# Reading a nanobody interface on a DUF493 protein

The target was a small DUF493 domain-containing protein from Bdellovibrionales, and the binder was a nanobody of 117 residues.

Target sequence: MRGSMLKDEELATLKKLLETQYQWPCRYLFKFIVPHNQVPKVKALFPGEDIQLKASRNGNYVGLTVNIHLESADVVIAIYQKASQIKGLISL

Starting nanobody: QVQLVESGGGLVQAGGSLRLSCAASGITFILDLMAWYRQDPGKQRALVARILRNGLTLYDDSVKGRFTISRDNAKNTVHLQMNSLKPEDTAVYYCNAYDYEEVSIYWGQGTQVTVSS

Predicted starting complex, target first:
Amino acid sequence: MRGSMLKDEELATLKKLLETQYQWPCRYLFKFIVPHNQVPKVKALFPGEDIQLKASRNGNYVGLTVNIHLESADVVIAIYQKASQIKGLISL
Amino acid sequence: QVQLVESGGGLVQAGGSLRLSCAASGITFILDLMAWYRQDPGKQRALVARILRNGLTLYDDSVKGRFTISRDNAKNTVHLQMNSLKPEDTAVYYCNAYDYEEVSIYWGQGTQVTVSS
């Protein structure tokens, strides 16, 4: 098991954090690390958005940063849920 | 250059407790994610718990309510408090960390936990 998976309890905790620490709508910063071959699946989560990529020293992993304007904490949670389905993805 | 060093493993009777610790050295910034994995003989490593820089945690269902992960960001140290231990918790436990700055994944060498009945 290599991917990051969010459970309902942890999603509720994250939602409280997002609602107390942010004023919505706002820009939110996603950071992911994935195996190189999973990059297209991450890009598919963010159609039309600028995604900053950087490769690990040996090229086996890619870090992705997405700075995106979002309407609510619920949208952030939904994106994390979709991302959790990507094999080998780590949400940071 | 980055090293993860585990400590706190050992032999304990069922119902007892252990506290695993892992310290990162060779790094000057806060690690983005720190985690504990376990490996049973003949099986692949499985996530036990992980904790992000912001304190957000995730636990495997089998350890919820019994194990608590925590971290000290200033020291880049992660701990696993293991309570109400059962014989099935017996495994090698590995410290793991993710570093976004170098897009790097680090592993410790593992520490044995053995829970006797």
């Amino acid at each position: 098991m290599r991917g990051s998976m969010l459970k309902d309890e942890e999603l509720a905790t994250l939602k409280k954090l997002l609602e107390t620490q942010y004023q919505w709508p706002c820009r939110y910063l996603f950071k992911f690390i994935v195996p190189h071959n999973q990059v297209p699946k991450v890009k598919a989560l963010f159609p039309g958005e600028d995604i900053q990529l950087k490769a690990s020293r040996n090229g086996n992993y890619v870090g992705l940063t997405v700075n995106i304007h979002l309407e609510s904490a619920d949208v952030v949670i939904a994106i994390y849920q979709k991302a959790s389905q990507i094999k080998g993805l780590i949400s940071l | 250059q980055v090293q993860l060093v585990e400590s706190g493993g050992g032999l304990v009777q069922a119902g007892g407790s252990l506290r695993l610790s892992c310290a990162a050295s060779g790094i000057t910034f806060i690690l983005d994610l720190m985690a504990w994995y376990r490996q049973d003989p003949g099986k692949q490593r499985a996530l036990v718990a992980r904790i992000l820089r912001n304190g957000l945690t995730l636990y495997d269902d089998s350890v919820k309510g019994r194990f608590t992960i925590s971290r000290d960001n200033a020291k880049n140290t992660v701990h696993l408090q293991m309570n109400s231990l059962k014989p099935e918790d017996t495994a090698v436990y590995y410290c793991n960390a993710y570093d976004y700055e170098e897009v790097s994944i680090y592993w410790g060498q593992g520490t044995q936990v053995t829970v006797s009945s």

Numbering runs sequentially along each chain and follows no antibody scheme. Every structure and binding outcome here was predicted by computation, not measured.

The site spanned a strand surface including target K31, I33, K54 and Y61 to T65, the chain end around I90 and L92, and a helix carrying E10 and T13. At the start, the nanobody's CDR3 laid Y100 and V103 against the strands, while its D32, L33 and L52 gathered around target L92. All mutations were made in the nanobody, each mutant being built on and compared with the incumbent, the best design so far.

## 1. L33N, N54W and E101W

Together, L33N, N54W and E101W decreased predicted affinity. Binder L33 had rested against target L92, while N54 and E101 only grazed the target. The mutant could not be placed reliably, so lost hydrophobic packing and bulky tryptophans were only possible causes.

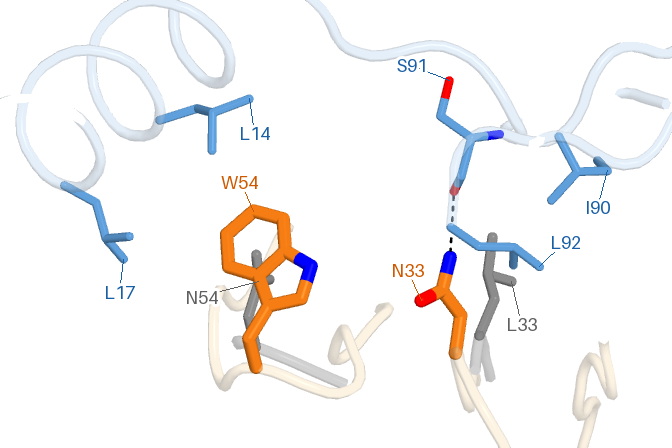
L33N and N54W near target L14, L17 and L92, with old side chains gray, new ones orange and target residues blue. These views use one predicted model apiece and draw its polar contacts as dashes; the text counts only contacts that most of the models share.

## 2. D99N, Y100L and E101K

D99N, Y100L and E101K left predicted affinity about the same and were not kept. Leucine preserved packing against target K31, I33, G63 and L92 but lacked tyrosine's hydrogen bonds. Binder K101 made a backbone hydrogen bond to target K54 and binder E102 gained a salt bridge there, perhaps compensating.

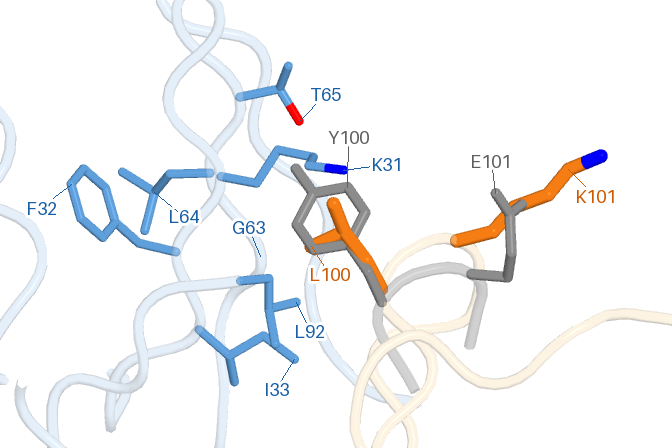
Y100L and E101K with target K31, I33, G63 and L92.

## 3. L56T and Y100R

Predicted affinity decreased sharply with L56T and Y100R, and no dependable binding geometry emerged. Binder L56 had leaned on target T13 and L14, and binder Y100 had lain near target K31 and K54. Those lysines may have repelled arginine, though the two mutations' effects were not separated.

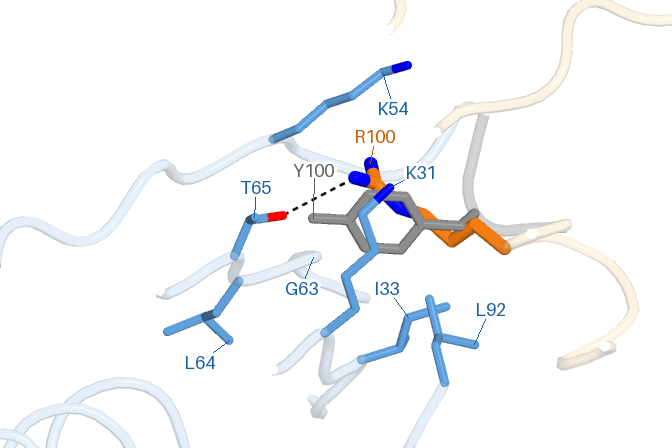
Y100R with target K31, I33, K54 and L92.

## 4. Y100G

Y100G made little difference to predicted affinity. Glycine gave up the ring's packing and hydrogen bonds, while binder Y98 gained contact with target L92. Despite its many contacts, tyrosine apparently offered little net benefit.

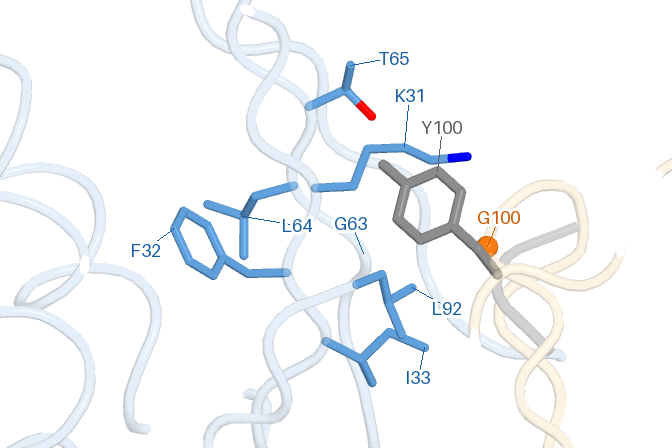
Y100G with target K31, I33, T65 and L92.

## 5. V103I

With V103I, predicted affinity held steady. Isoleucine met the same target residues as valine, K54 to S56 and Y61 to G63, while binder Y100 lost its packing against target L64. The extra carbon found no new partner.

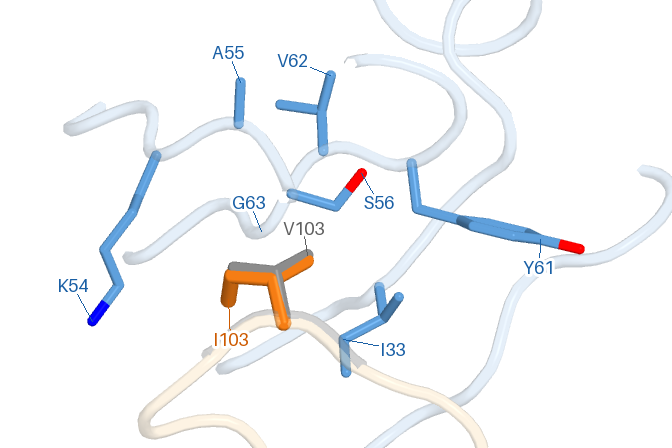
V103I with target K54 to S56 and Y61 to G63.

## 6. T57E

T57E left predicted affinity essentially unchanged, so the starting design remained the incumbent. Threonine had only brushed target E10, and glutamate made no lasting contact, as might be expected at the interface's edge.

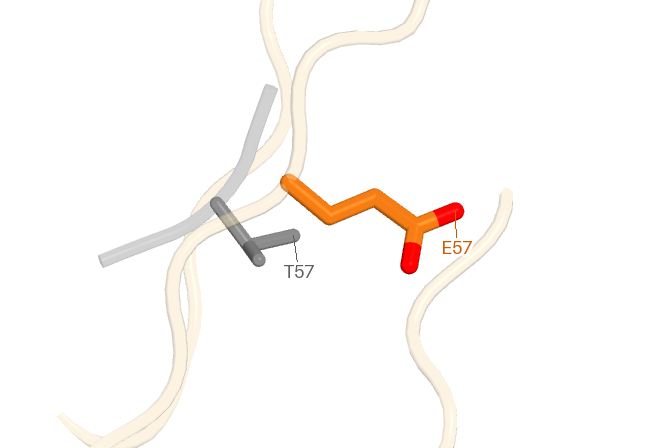
T57E, with no target residue near enough to show.

## 7. Y100M

Y100M increased predicted affinity and gave a new incumbent. Methionine kept the packing against target K31, I33, G63, L64 and L92 without tyrosine's hydrogen bonds. Since leucine had brought no gain in its triple mutant, greasiness alone seemed insufficient. A flexible, unbranched chain may have fitted this surface more comfortably.

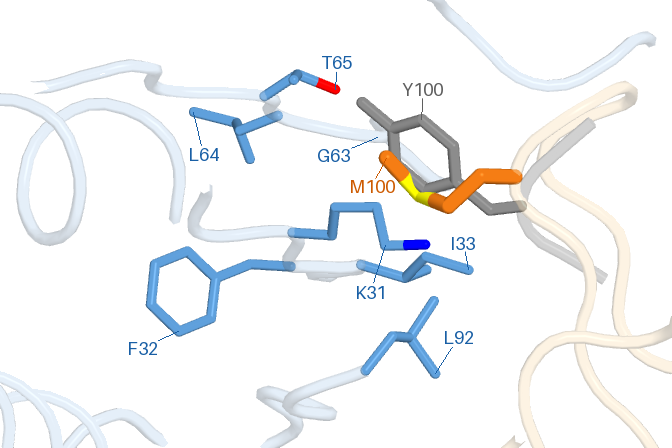
Y100M with target K31, I33, G63, L64 and L92.

## 8. L52M and M100K

L52M with M100K caused a large decrease in predicted affinity. Both original residues had touched target L92, and the mutant had no reliable pose. As in mutant 3, a positive charge near target K31 was a plausible cause, again confounded by a second mutation.

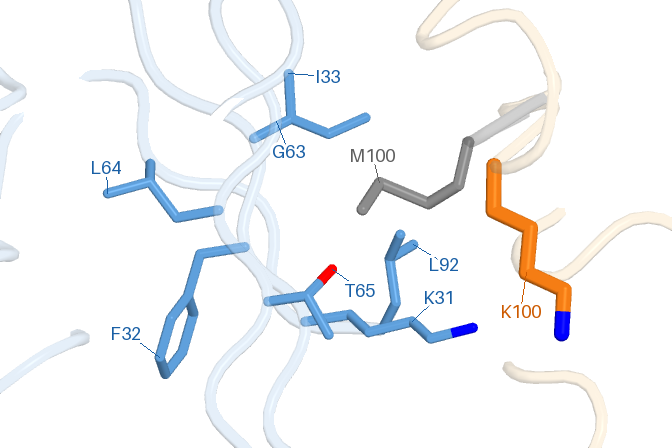
M100K with target K31, I33 and L92.

## 9. E102D

Predicted affinity scarcely moved with E102D, which was dropped. Glutamate had skimmed target S56, and aspartate skimmed target S56 and R57. Shortening this side chain preserved its charge and had little packing to disturb.

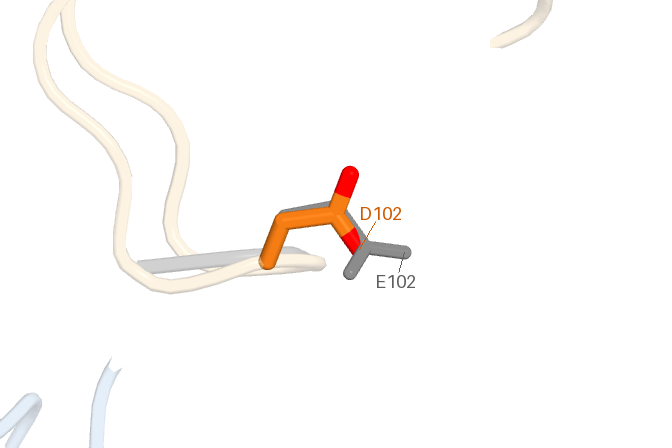
E102D, with no target residue close enough to draw.

## 10. L58A and Y59H

L58A and Y59H increased predicted affinity, and both joined the incumbent. Alanine largely withdrew leucine's contact with target E10, while histidine lightly touched target K7 where tyrosine had no stable partner. Removing hydrophobic bulk beside a charged group may have helped, but neither mutation was tested alone.

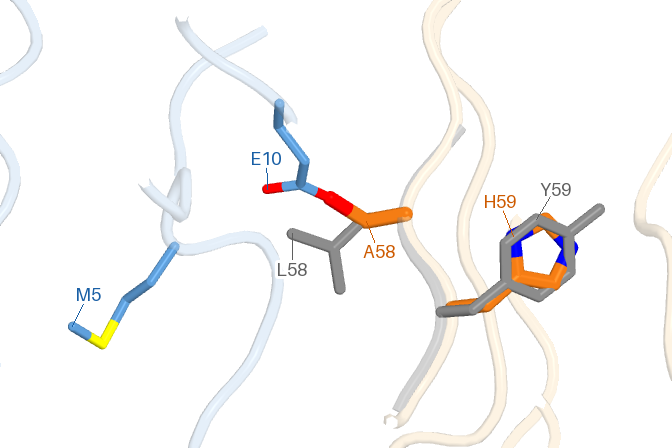
L58A and Y59H with target M5 and E10.

## 11. L33F and L52R

Predicted affinity decreased with L33F and L52R. Phenylalanine reached target I90 as well as L92, and arginine traded packing against target L92 for a salt bridge to E10 and a hydrogen bond to the S91 backbone. These added contacts did not explain the decrease, though losing a leucine beside target L92 might have.

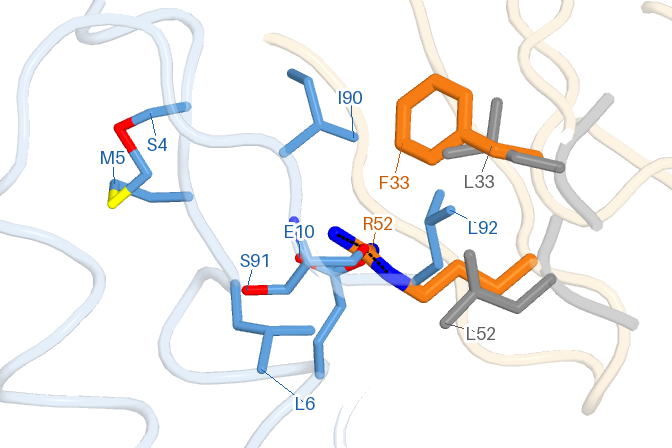
L33F and L52R with target E10, I90, S91 and L92.

## 12. E101R

E101R had no appreciable effect on predicted affinity and was not retained. The backbone hydrogen bond to target K54 survived the charge reversal, suggesting that the main chain mattered more here than the charge.

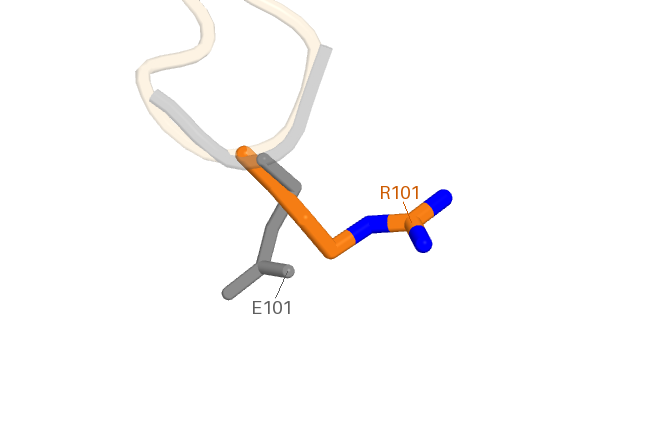
E101R, with no target residue within drawing range.

## 13. L33F and I105V

L33F and I105V together decreased predicted affinity steeply. Binder L33 had packed against target L92, and binder I105 against target Y61, but the mutant's placement was uncertain. Phenylalanine had now appeared in two unfavorable mutants, hinting that it was too bulky at binder position 33.

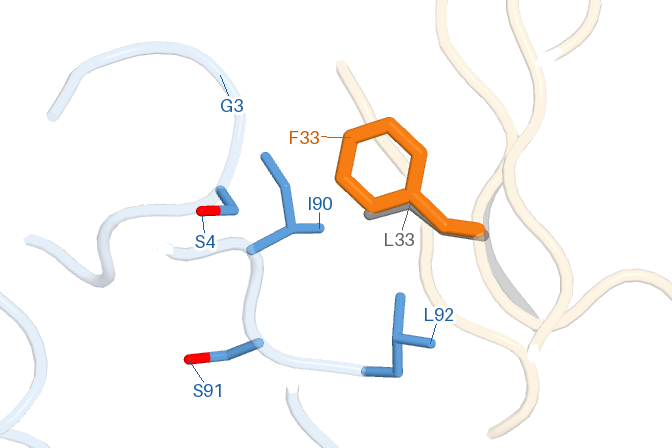
L33F with target I90, S91 and L92.

## 14. D99N and M100Y

Combining D99N with the reversion M100Y decreased predicted affinity. Tyrosine recovered hydrogen bonds to target L64 and T65, and asparagine lost a faint contact with target I33. Elsewhere, salt bridges from binder D32 to target K31 and from binder R50 to target E10 disappeared. Their loss may have outweighed the local gains.

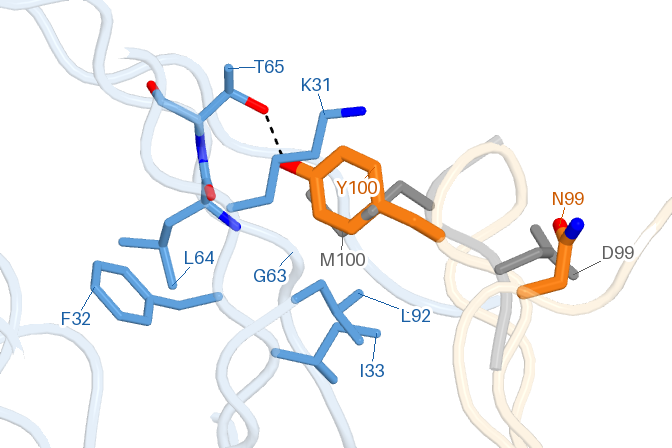
M100Y and D99N with target K31, I33, L64 and T65.

## 15. L56M and I105Y

A large decrease in predicted affinity followed L56M and I105Y. Methionine kept target L14, left T13 and packed against L6 and E10. Tyrosine lost isoleucine's contact with target Y61 and merely grazed target M1. Either change of shape could have disturbed the fit.

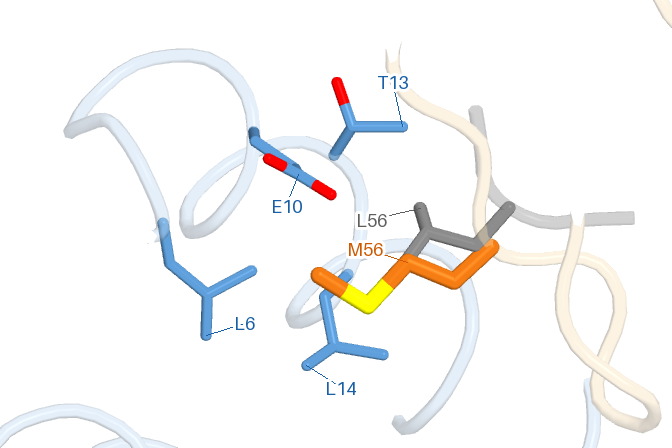
L56M with target L6, E10, T13 and L14.

## 16. I105V

Alone, I105V left predicted affinity roughly level, and the incumbent stood. The shorter valine lost contact with target Y61, which therefore seemed dispensable. This pointed to L33F, alone or in combination, as the problem in mutant 13.

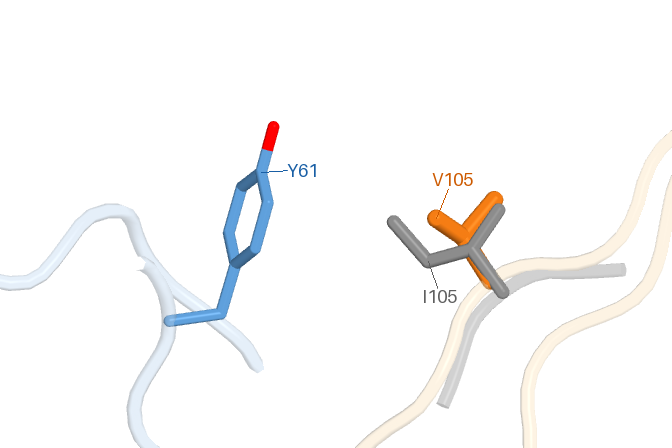
I105V with target Y61.

## 17. T57I, D99E and I105V

Predicted affinity increased with T57I, D99E and I105V, and all three were carried forward. Binder positions 57 and 99 still only brushed target E10 and I33, respectively, and valine again lost target Y61. The contacts did not explain the gain. Since I105V alone was neutral, at least one of the other mutations probably contributed.

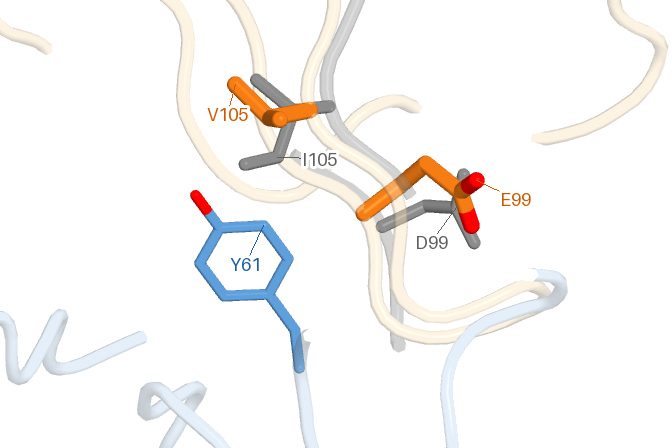
I105V and D99E with target Y61.

## 18. L33I and E101Y

L33I and E101Y greatly decreased predicted affinity. Both positions kept their contacts, with target L92 and K54 respectively, but other contacts suffered. Binder D32 lost its salt bridge to target K31, binder L52 left target L92, and binder L56 left target E10. Isoleucine branches closer to the backbone than leucine and may have shifted this cluster, although tyrosine could also have been responsible.

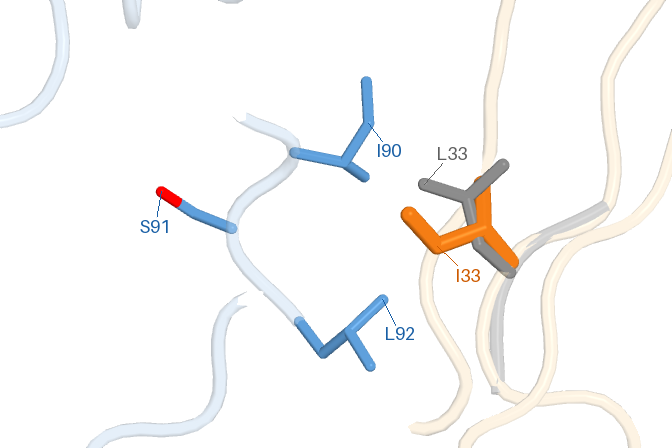
L33I with target I90, S91 and L92.

## 19. R50I and V105Y

With R50I and V105Y, predicted affinity decreased sharply, and the complex had no trustworthy geometry. Isoleucine could not replace arginine's salt bridge to target E10. Tyrosine added bulk where valine had made no steady contact and had also featured in mutant 15, so both mutations were suspect.

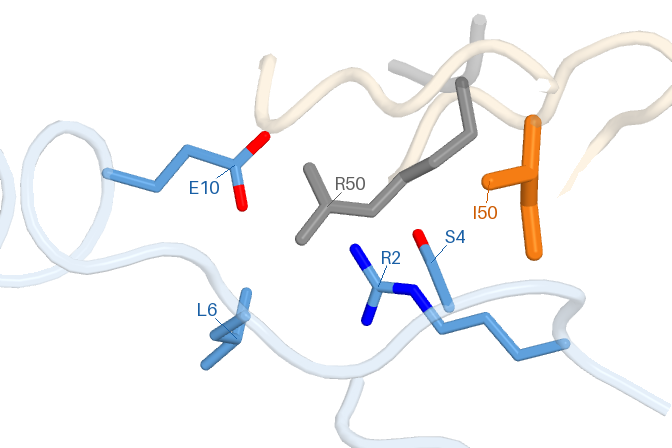
R50I with target R2, S4, L6 and E10.

## What this target wants from a binder

The best design was mutant 17, carrying T57I, L58A, Y59H, D99E, Y100M and I105V. Its predicted affinity was far higher than the starting design's, and its interface was modelled with moderate confidence.

Final nanobody: QVQLVESGGGLVQAGGSLRLSCAASGITFILDLMAWYRQDPGKQRALVARILRNGLIAHDDSVKGRFTISRDNAKNTVHLQMNSLKPEDTAVYYCNAYEMEEVSVYWGQGTQVTVSS

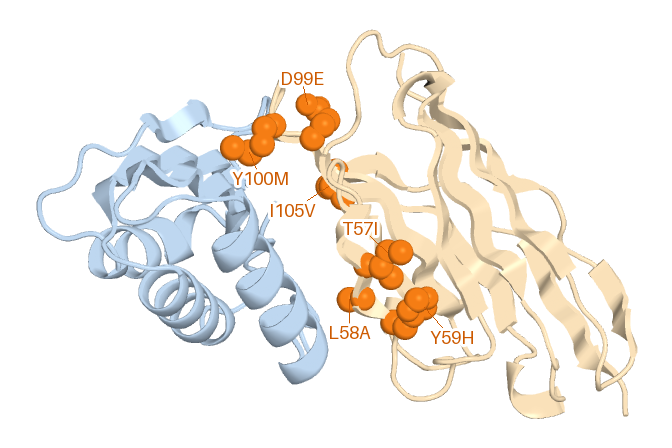
The final complex, with the target pale blue, the binder pale orange and side chains that differ from the start as orange spheres.

On the strand surface, the predictions favored hydrophobic packing from CDR3. Binder M100 lay against target K31, I33, G63 and L92, and supplied the only gain traced to a single mutation. Binder Y98 covered target I33 and I90, while either valine or isoleucine suited binder position 103. Binder E101 added a backbone hydrogen bond to target K54.

Around target L92, the favored designs kept binder L33 and L52 as leucines, with binder L56 resting on the helix. Salt bridges joined binder D32, R50 and K64 to target K31, E10 and E9, respectively, though none was tested in isolation.

The predictions disfavored mutants with a positive charge at binder position 100, replacements for L33, R50 or L52, or tyrosine at 105. Each of these warnings came from combined mutations and so remained tentative. Overall, the predictions seemed to favor a comfortable hydrophobic fit with intact salt bridges over added bulk or extra hydrogen bonds.